# Designing a minibinder for a bacterial polymer-forming cytoskeletal protein

Target, a polymer-forming cytoskeletal protein from bacteria, or possibly one domain of it: MFRKKRSGGLTFIAQGTKFTGETEFSAEALIAGELFGKVSSSSNITIEQGGLIDGKLHCAELRVSGTFRGKLTCEKLNITSTGLVDGEVNCQSMEIFEGGQFIGMRVRDDIAFLPSNSAPKQERSKSAKEETIEDAELSMS

Starting minibinder: GPPPPFRIKVKSKKESEFKKQYKELKKEFKKYYPKGKLEIEPEPAKDKNGKLRPRYRFRFDFN

Folding the sequences together gives this model.
């Protein structure tokens, strides 16, 4: 009976690739391009130098040599000497190498969808206008 | 109940700044995660000239 030697494979997203949407990886992925939106994997993801994931990410282990921004759920987070993580992270363990940066919060729930200021009154006053108000106050500041 | 969110700000450009951040962060970490661990460990690494030098890392265990 013949069996494949690698059951997982490897996906490489090259520098210069830009994708917005929902991405699912079933095996290891190396990201040197830019992914925006929701990213999920049952395996490990590495964001290479110059690579970016911006949005919501769920994986087993994340290694960041480029940039992650947004909300992350994983078991292990490793921020290398060139890596930057900016956002909210739920992980069991984390390593930050000298030179690496983490700016954000460790949260407990994997889908902890809390504003930075815990339970603000929901002041939707900035979205009270029917006009297209979504250029600035949609999310950020 | 679950512990509150724990703010982390690690912006190291130099070894001395990284080690100083460790001391401050460990003090706060123990308040939020008394059963967890935060350690600082040396690690051999190569610079861009291929020369070995120690670099440090934080290791967080939030359990």
């Amino acid at each position: 009976m013949f069996r494949k030697k690698r059951s997982g494979g490897l996906t490489f997203i090259a520098q210069g690739t830009k994708f917005t949407g929902e991405t699912e990886f079933s095996a290891e992925a190396l990201i040197a391009g830019e992914l925006f939106g929701k990213v999920s994997s049952s395996s490990n993801i590495t964001i290479e130098q110059g690579g970016l994931i911006d949005g919501k990410l769920h994986c087993a282990e994340l290694r960041v040599s480029g940039t992650f921004r947004g909300k992350l759920t994983c078991e292990k987070l490793n921020i290398t000497s060139t890596g930057l993580v900016d956002g909210e992270v739920n992980c069991q363990s984390m390593e930050i190498f000298e030179g690496g940066q983490f700016i954000g919060m460790r949260v407990r729930d994997d889908i902890a969808f809390l504003p930075s200021n815990s339970a603000p009154k929901q002041e939707r006053s900035k979205s009270a206008k029917e006009e297209t108000i979504e250029d600035a106050e949609l999310s950020m500041s | 109940g679950p512990p509150p969110p724990f703010r982390i700000k690690v912006k190291s450009k130099k070894e001395s700044e990284f080690k100083k951040q460790y001391k401050e962060l460990k003090k706060e970490f123990k308040k939020y995660y008394p059963k967890g661990k935060l350690e600082i460990e040396p690690e051999p690494a190569k610079d861009k000239n291929g020369k070995l030098r120690p670099r440090y890392r934080f290791r967080f265990d939030f359990n």

All structures here are computed, and every change in binding is a prediction rather than a measurement.

## The binder's first strand and its flanking loops

Against the target, Arg7His/Ile8Ala makes for a worse predicted binder than the reference, which is the best design so far and here the starting one. Binder Arg7 only grazes target Gly104 and Met105, whereas histidine rests against Met105. On the binder's first strand, Ala8 keeps isoleucine's backbone hydrogen bond to target Gly104 and still meets target Phe102. A methyl group covers much less of an aromatic ring, which may explain the decline, although the two substitutions cannot be separated. Binder Glu43 also loses contact with target Phe97.

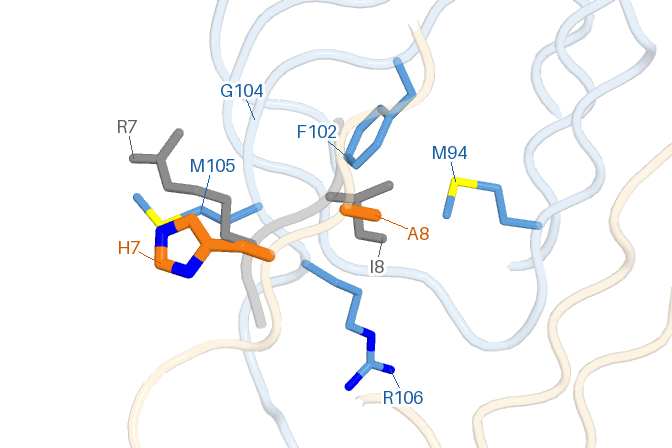
Ile8Ala and Arg7His near target Phe102, Gly104 and Met105, with old side chains in gray, new ones in orange and target residues in blue. Throughout, dashed lines are the polar contacts of just the one model drawn; some don't hold up in repeat predictions, and the text doesn't count them.

In terms of predicted binding, Val10Arg/Lys11Glu is a large step backward from the reference. Binder Val10 lies against target Ile96 and pairs its backbone with target Phe102, while Lys11, in the next loop, leans on target Ile103. The variant cannot be placed reliably, so its contacts are unknown. A long, charged arginine probably suits the nonpolar site at Ile96 poorly, and glutamate offers Ile103 less hydrocarbon than lysine does.

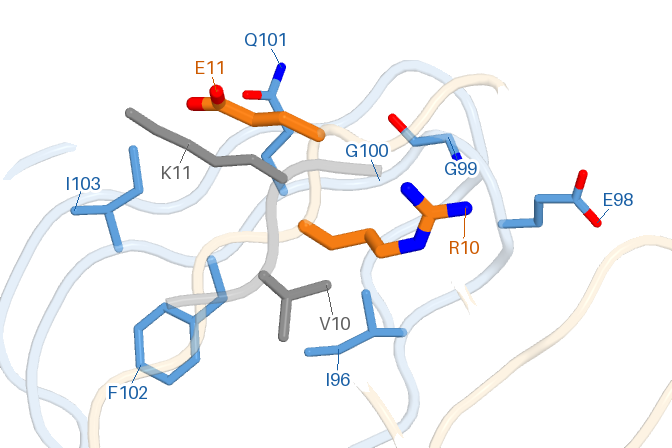
Val10Arg and Lys11Glu, laid onto the reference pose, near target Ile96, Phe102 and Ile103.

## The third strand and the surrounding loops

Introducing Arg55Lys/Arg57Gly is expected to lower binding sharply. Both positions are on the binder's third strand. Arg55 merely brushes target Ser81 and Glu98, but Arg57 lies against target Phe97 and forms a salt bridge with target Glu95. No dependable pose emerges for the variant. Glycine is the likelier cause, since it removes a whole side chain and tends to destabilize strands, whereas lysine preserves the charge at 55.

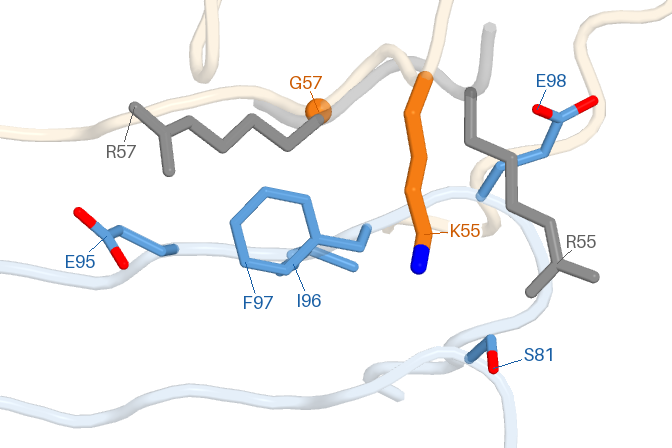
Arg57Gly and Arg55Lys near target Ser81, Glu95, Phe97 and Glu98.

With Phe6Tyr/Asp61Gln on the binder, computed affinity roughly matches the reference. Loop position 6 bonds to target Arg106 through the backbone, which tyrosine does equally well. Gln61, like the aspartate it replaces, stays at the fringe near target Gln92, and also brushes target Ser93. Binder Phe62 gains contact with Ser93 and binder Asn63 a hydrogen bond to Gln92, with no net benefit. The contact of binder Glu43 with target Phe97 disappears again, so it seems dispensable.

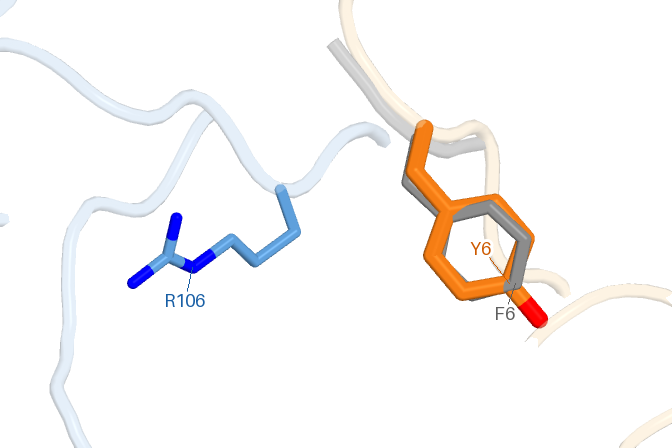
Phe6Tyr beside target Arg106, with the old binder laid onto the new pose.

For Gly1Tyr/Arg59Val, the predicted call is worse. Gly1, at the binder's tip, has no lasting contact with the target, while Arg59 on the third strand lies along target Glu95 and forms a salt bridge with it. The variant's placement is uncertain. Valine is comfortable in strands but cannot pair with a carboxylate, so the missing charge is a plausible cause.

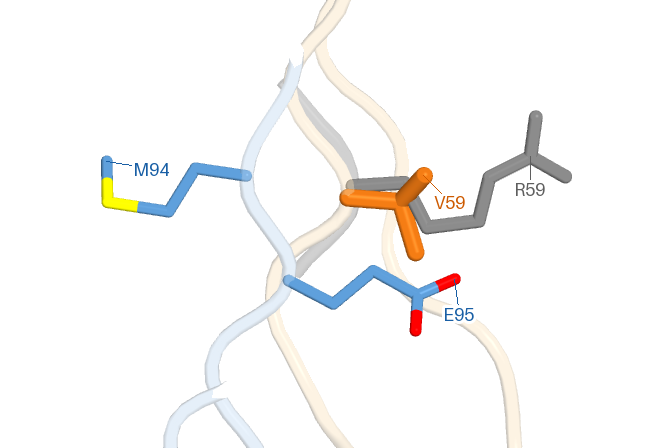
Arg59Val, laid onto the reference pose, near target Met94 and Glu95.

Against the target, Tyr33Ser/Arg57Trp makes for a far worse binder in the prediction. Binder Tyr33 reaches from a loop to lie against target Arg106 and hydrogen-bond with it, and serine is probably too short for either role. Tryptophan at 57 could in principle cover target Phe97, but it adds bulk and has no charge for target Glu95. With no trustworthy pose, either substitution could be responsible.

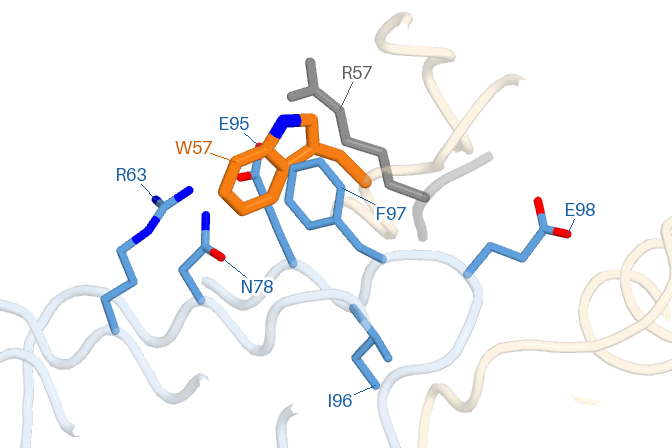
Arg57Trp, laid onto the reference pose, near target Arg63, Glu95 and Phe97.

## The target's Glu98 loop and nonpolar strand residues

In terms of modelled binding, Ser12Glu/Glu15Asp falls far behind the reference. Binder Ser12, in a loop, hydrogen-bonds to the backbone of target Gly99, and Glu15, in the helix, uses its own backbone to bond with target Glu98. The variant has no convincing pose. It adds an acid near Glu98 and holds the existing one closer to the binder's backbone, so repulsion or crowding may be at work.

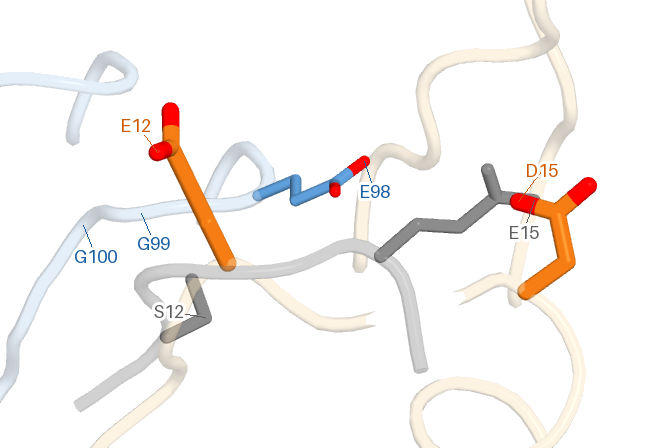
Ser12Glu and Glu15Asp beside target Glu98, Gly99 and Gly100.

Introducing Arg57Phe/Phe60Trp is predicted to lower binding greatly. Binder Phe60 pairs its backbone with target Met94 and sets its ring against Met94 and Ile96, where tryptophan may be too large. Phenylalanine at 57 gives up the positive charge beside target Glu95. The complex again cannot be modelled with confidence. Glycine, tryptophan and phenylalanine at 57 all accompany large losses, which suggests that arginine matters, though none is tested alone.

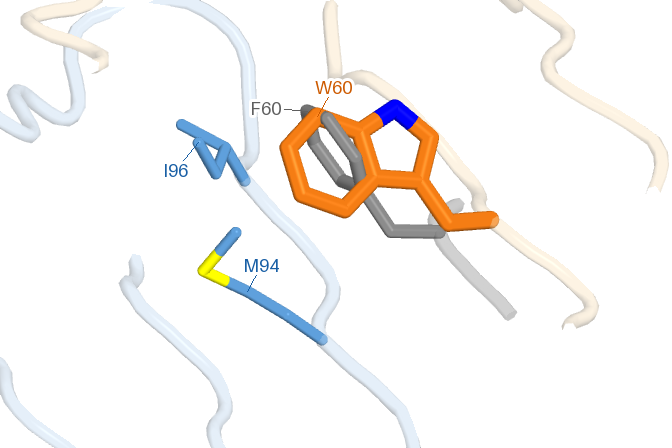
Phe60Trp, laid onto the reference pose, against target Met94 and Ile96.

With Pro3Met/Val10Ala on the binder, predicted affinity decreases relative to the reference. Met3, in the opening loop, touches target Arg108 as proline does. Ala10 still reaches target Ile96, but the backbone bond to target Phe102 is gone. Binder Lys11 also leaves target Ile103, and binder Phe18 leaves target Phe97. Valine's branched side chain may therefore help seat this whole region.

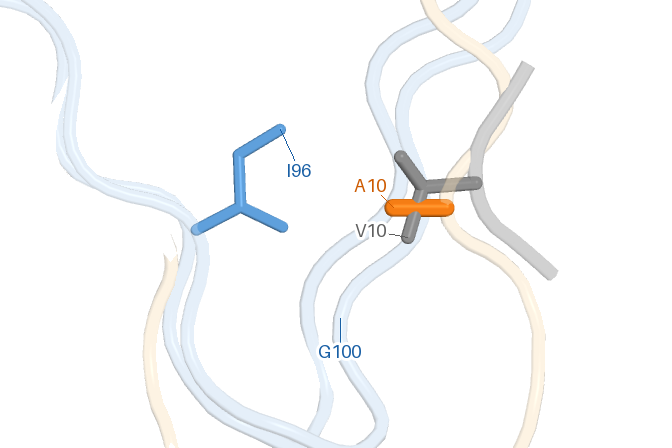
Val10Ala near target Ile96 and Gly100, with the old binder laid onto the new pose.

For Phe58His/Phe62His, the computed call is much worse. Binder Phe58, on the third strand, meets target Ile96 through both backbone and side chain. Phe62, just past that strand, nestles against target Cys91, Met94 and Arg106 while its backbone bonds to target Gln92. The variant yields no reliable pose. Histidine keeps a ring at each site, but its polar nitrogens are presumably costly to bury against these largely nonpolar partners.

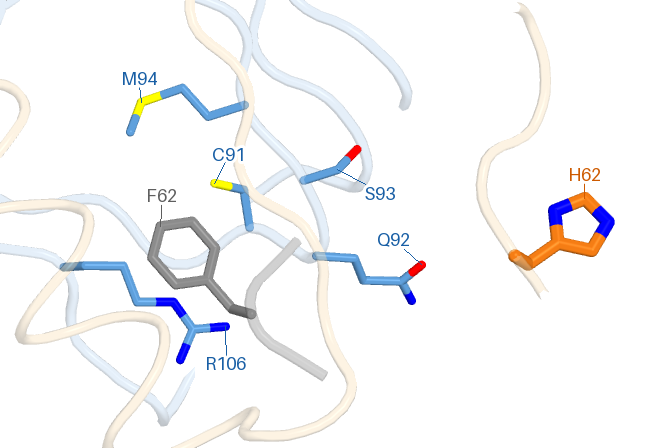
Phe62His, laid onto the reference pose, near target Cys91, Met94 and Arg106.

Against the target, Val10Phe/Phe62Met is expected to make a far worse binder. Both substitutions remain hydrophobic, yet the binder has no well-defined placement, so shape probably matters too. Phenylalanine may overfill valine's space beside target Ile96, and methionine lacks the flat face that Phe62 offers to target Met94 and Arg106. Taken with arginine and alanine, the result hints at a narrow size preference at position 10.

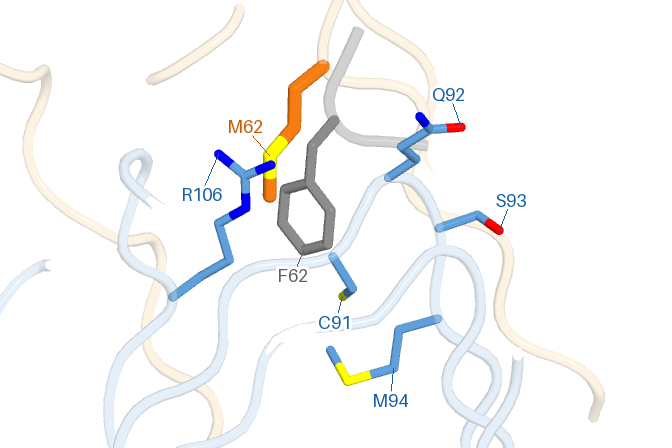
Phe62Met, laid onto the reference pose, near target Cys91, Met94 and Arg106.

## Along the target's Ile103 to Arg108 stretch and near Gly99

In terms of predicted binding, Pro2Asp/Phe6His is neither a clear gain nor a clear loss. Neither residue at binder position 2 holds on to the target. His6 only skims target Met105 and Arg106, giving up the backbone bond that Phe6 makes to Arg106. Binder Tyr33 loses its hydrogen bond to Arg106 too, while binder Glu15 settles against target Glu98. These particular bonds to Arg106 apparently can be lost at little cost.

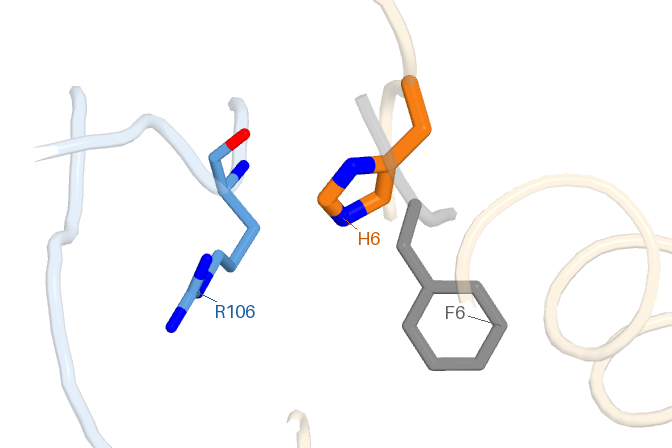
Phe6His beside target Arg106.

Introducing Lys11Met/Glu15Ala is predicted to raise binding, and this variant becomes the reference. Binder Met11 lies against target Ile103 as lysine does, but brings no charge to that nonpolar surface. Ala15 makes only light contact with target Glu98, in place of glutamate's backbone hydrogen bond. Removing an acid beside an acid may relieve repulsion, which would fit the poor showing of the Asp15 variant. Either substitution, or both, may supply the gain.

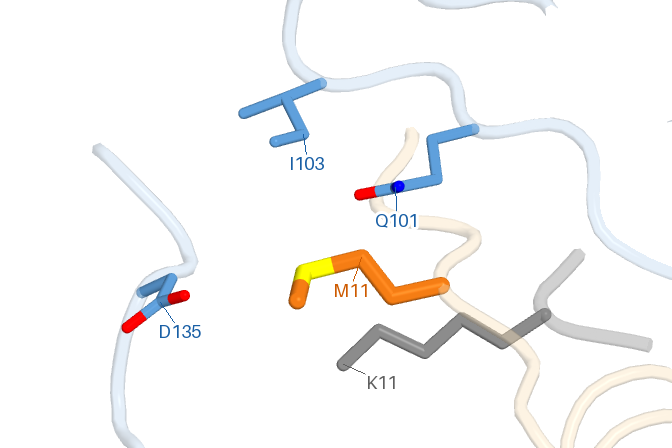
Lys11Met near target Gln101, Ile103 and Asp135.

With Phe6Met/Phe58Met on the binder, modelled affinity increases over the new reference, and both substitutions are carried forward. Met6 retains the backbone bond to target Arg106, though not the packing that Phe6 shows there in the reference. Position 58, which now engages target Ile96 only through the backbone, keeps that bond as methionine. The contacts do not explain the gain. Methionine may simply offer a more adaptable fit at 58 while remaining nonpolar, unlike histidine.

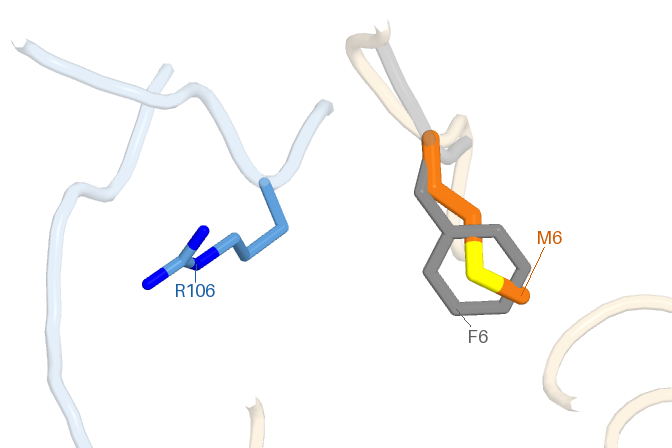
Phe6Met beside target Arg106.

For Arg7Pro/Lys37Ser, the predicted call is no real difference, so the reference stays. Binder Pro7 rests on target Met105, which arginine only grazes, and binder Pro3 picks up contact with target Arg108. Position 37, on the second strand, has no steady target partner as lysine or serine. Closer contact with Met105 seems to bring little by itself.

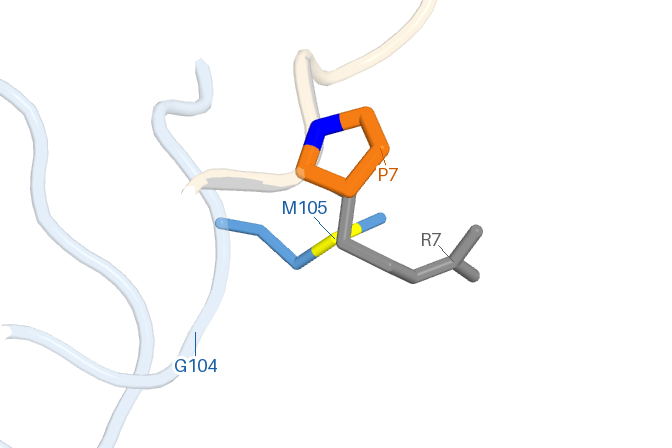
Arg7Pro beside target Gly104 and Met105.

Against the target, Arg7Gln/Phe62Asn makes for a worse predicted binder than the reference. Binder Gln7 lies against target Met105, much as proline does, and binder Pro3 again meets target Arg108. Asn62 keeps the backbone bond to target Gln92, leans on that residue, and adds hydrogen bonds to target Arg106 and the backbone of target Cys91. However, the ring's packing against Cys91, Met94 and Arg106 is gone, as is binder Tyr33's bond to Arg106. The new polar contacts probably cannot repay the lost nonpolar burial.

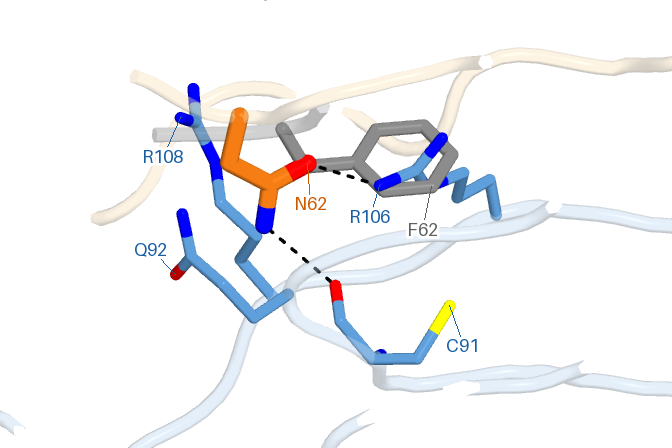
Phe62Asn near target Cys91, Gln92 and Arg106, with the old binder laid onto the new pose.

In terms of computed binding, Ser12Ala/Pro42Ser is an improvement, and it replaces the reference. Binder Ser12 by now only brushes target Gly99, as does alanine, so the hydroxyl has no bond to the target left to lose. Position 42, on the second strand, makes no stable target contact before or after, and binder Pro3 gains contact with target Arg108. The contacts say little about the cause. Replacing proline restores a backbone NH, which might steady the binder's own sheet.

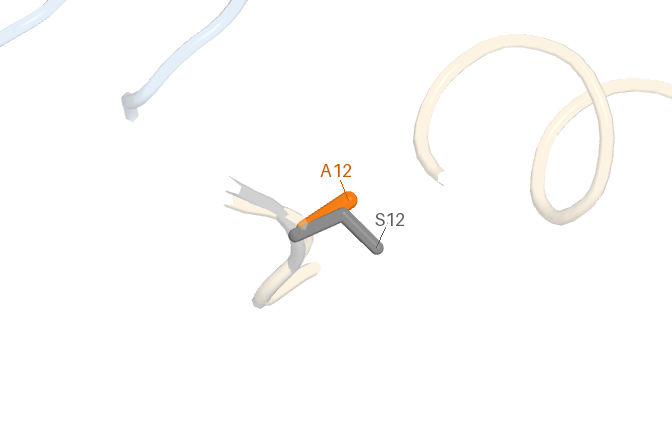
Ser12Ala, with no target residue close enough to be drawn.

## The interface as a whole

The best design carries Phe6Met/Lys11Met/Ser12Ala/Glu15Ala/Pro42Ser/Phe58Met. It has a confidently modelled interface and is predicted to bind far better than the starting design.

Its sequence: GPPPPMRIKVMAKKASEFKKQYKELKKEFKKYYPKGKLEIESEPAKDKNGKLRPRYRMRFDFN

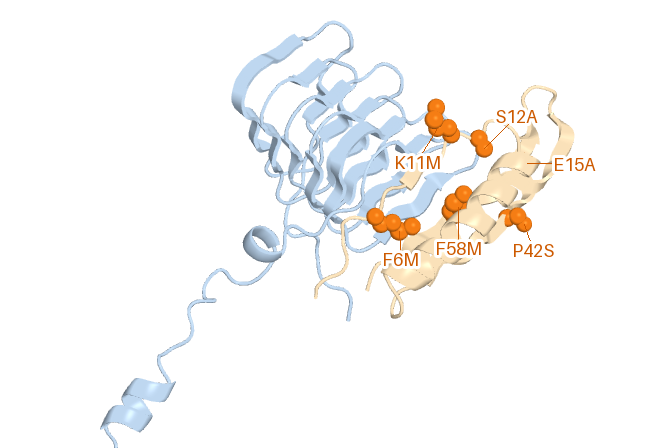
The whole final complex, with the target in pale blue, the binder in pale orange and side chains that differ from the start as orange spheres.

The predictions favor a binder that pairs backbone with backbone along two stretches of the target. Binder positions 6, 8 and 10 bond to target Arg106, Gly104 and Phe102, while positions 56, 58, 60 and 62 bond to target Glu98, Ile96, Met94 and Gln92.

Because the substitutions come in pairs, the side-chain preferences are inferences. The favored nonpolar set is binder Ile8 on target Phe102, Val10 on Ile96, Met11 on Ile103, Phe60 on Met94 and Ile96, and Phe62 against Cys91, Met94 and Arg106, with methionine accepted at 58. Binder Phe18 covers target Ile96 to Glu98, and binder Tyr33 meets target Arg106. Arginine is favored at 59, for its salt bridge to target Glu95, and at 57, where it lies on target Phe97. Small, neutral residues suit binder positions 12 and 15, with Ala15 bonding to target Glu98 through its backbone in the best design. Positions 6 and 7 are comparatively tolerant.

The predictions argue against shrinking binder residue 8, resizing residue 10, enlarging residue 60, placing polar groups at 58 or 62, removing the arginines at 57 and 59, and crowding acids against target Glu98.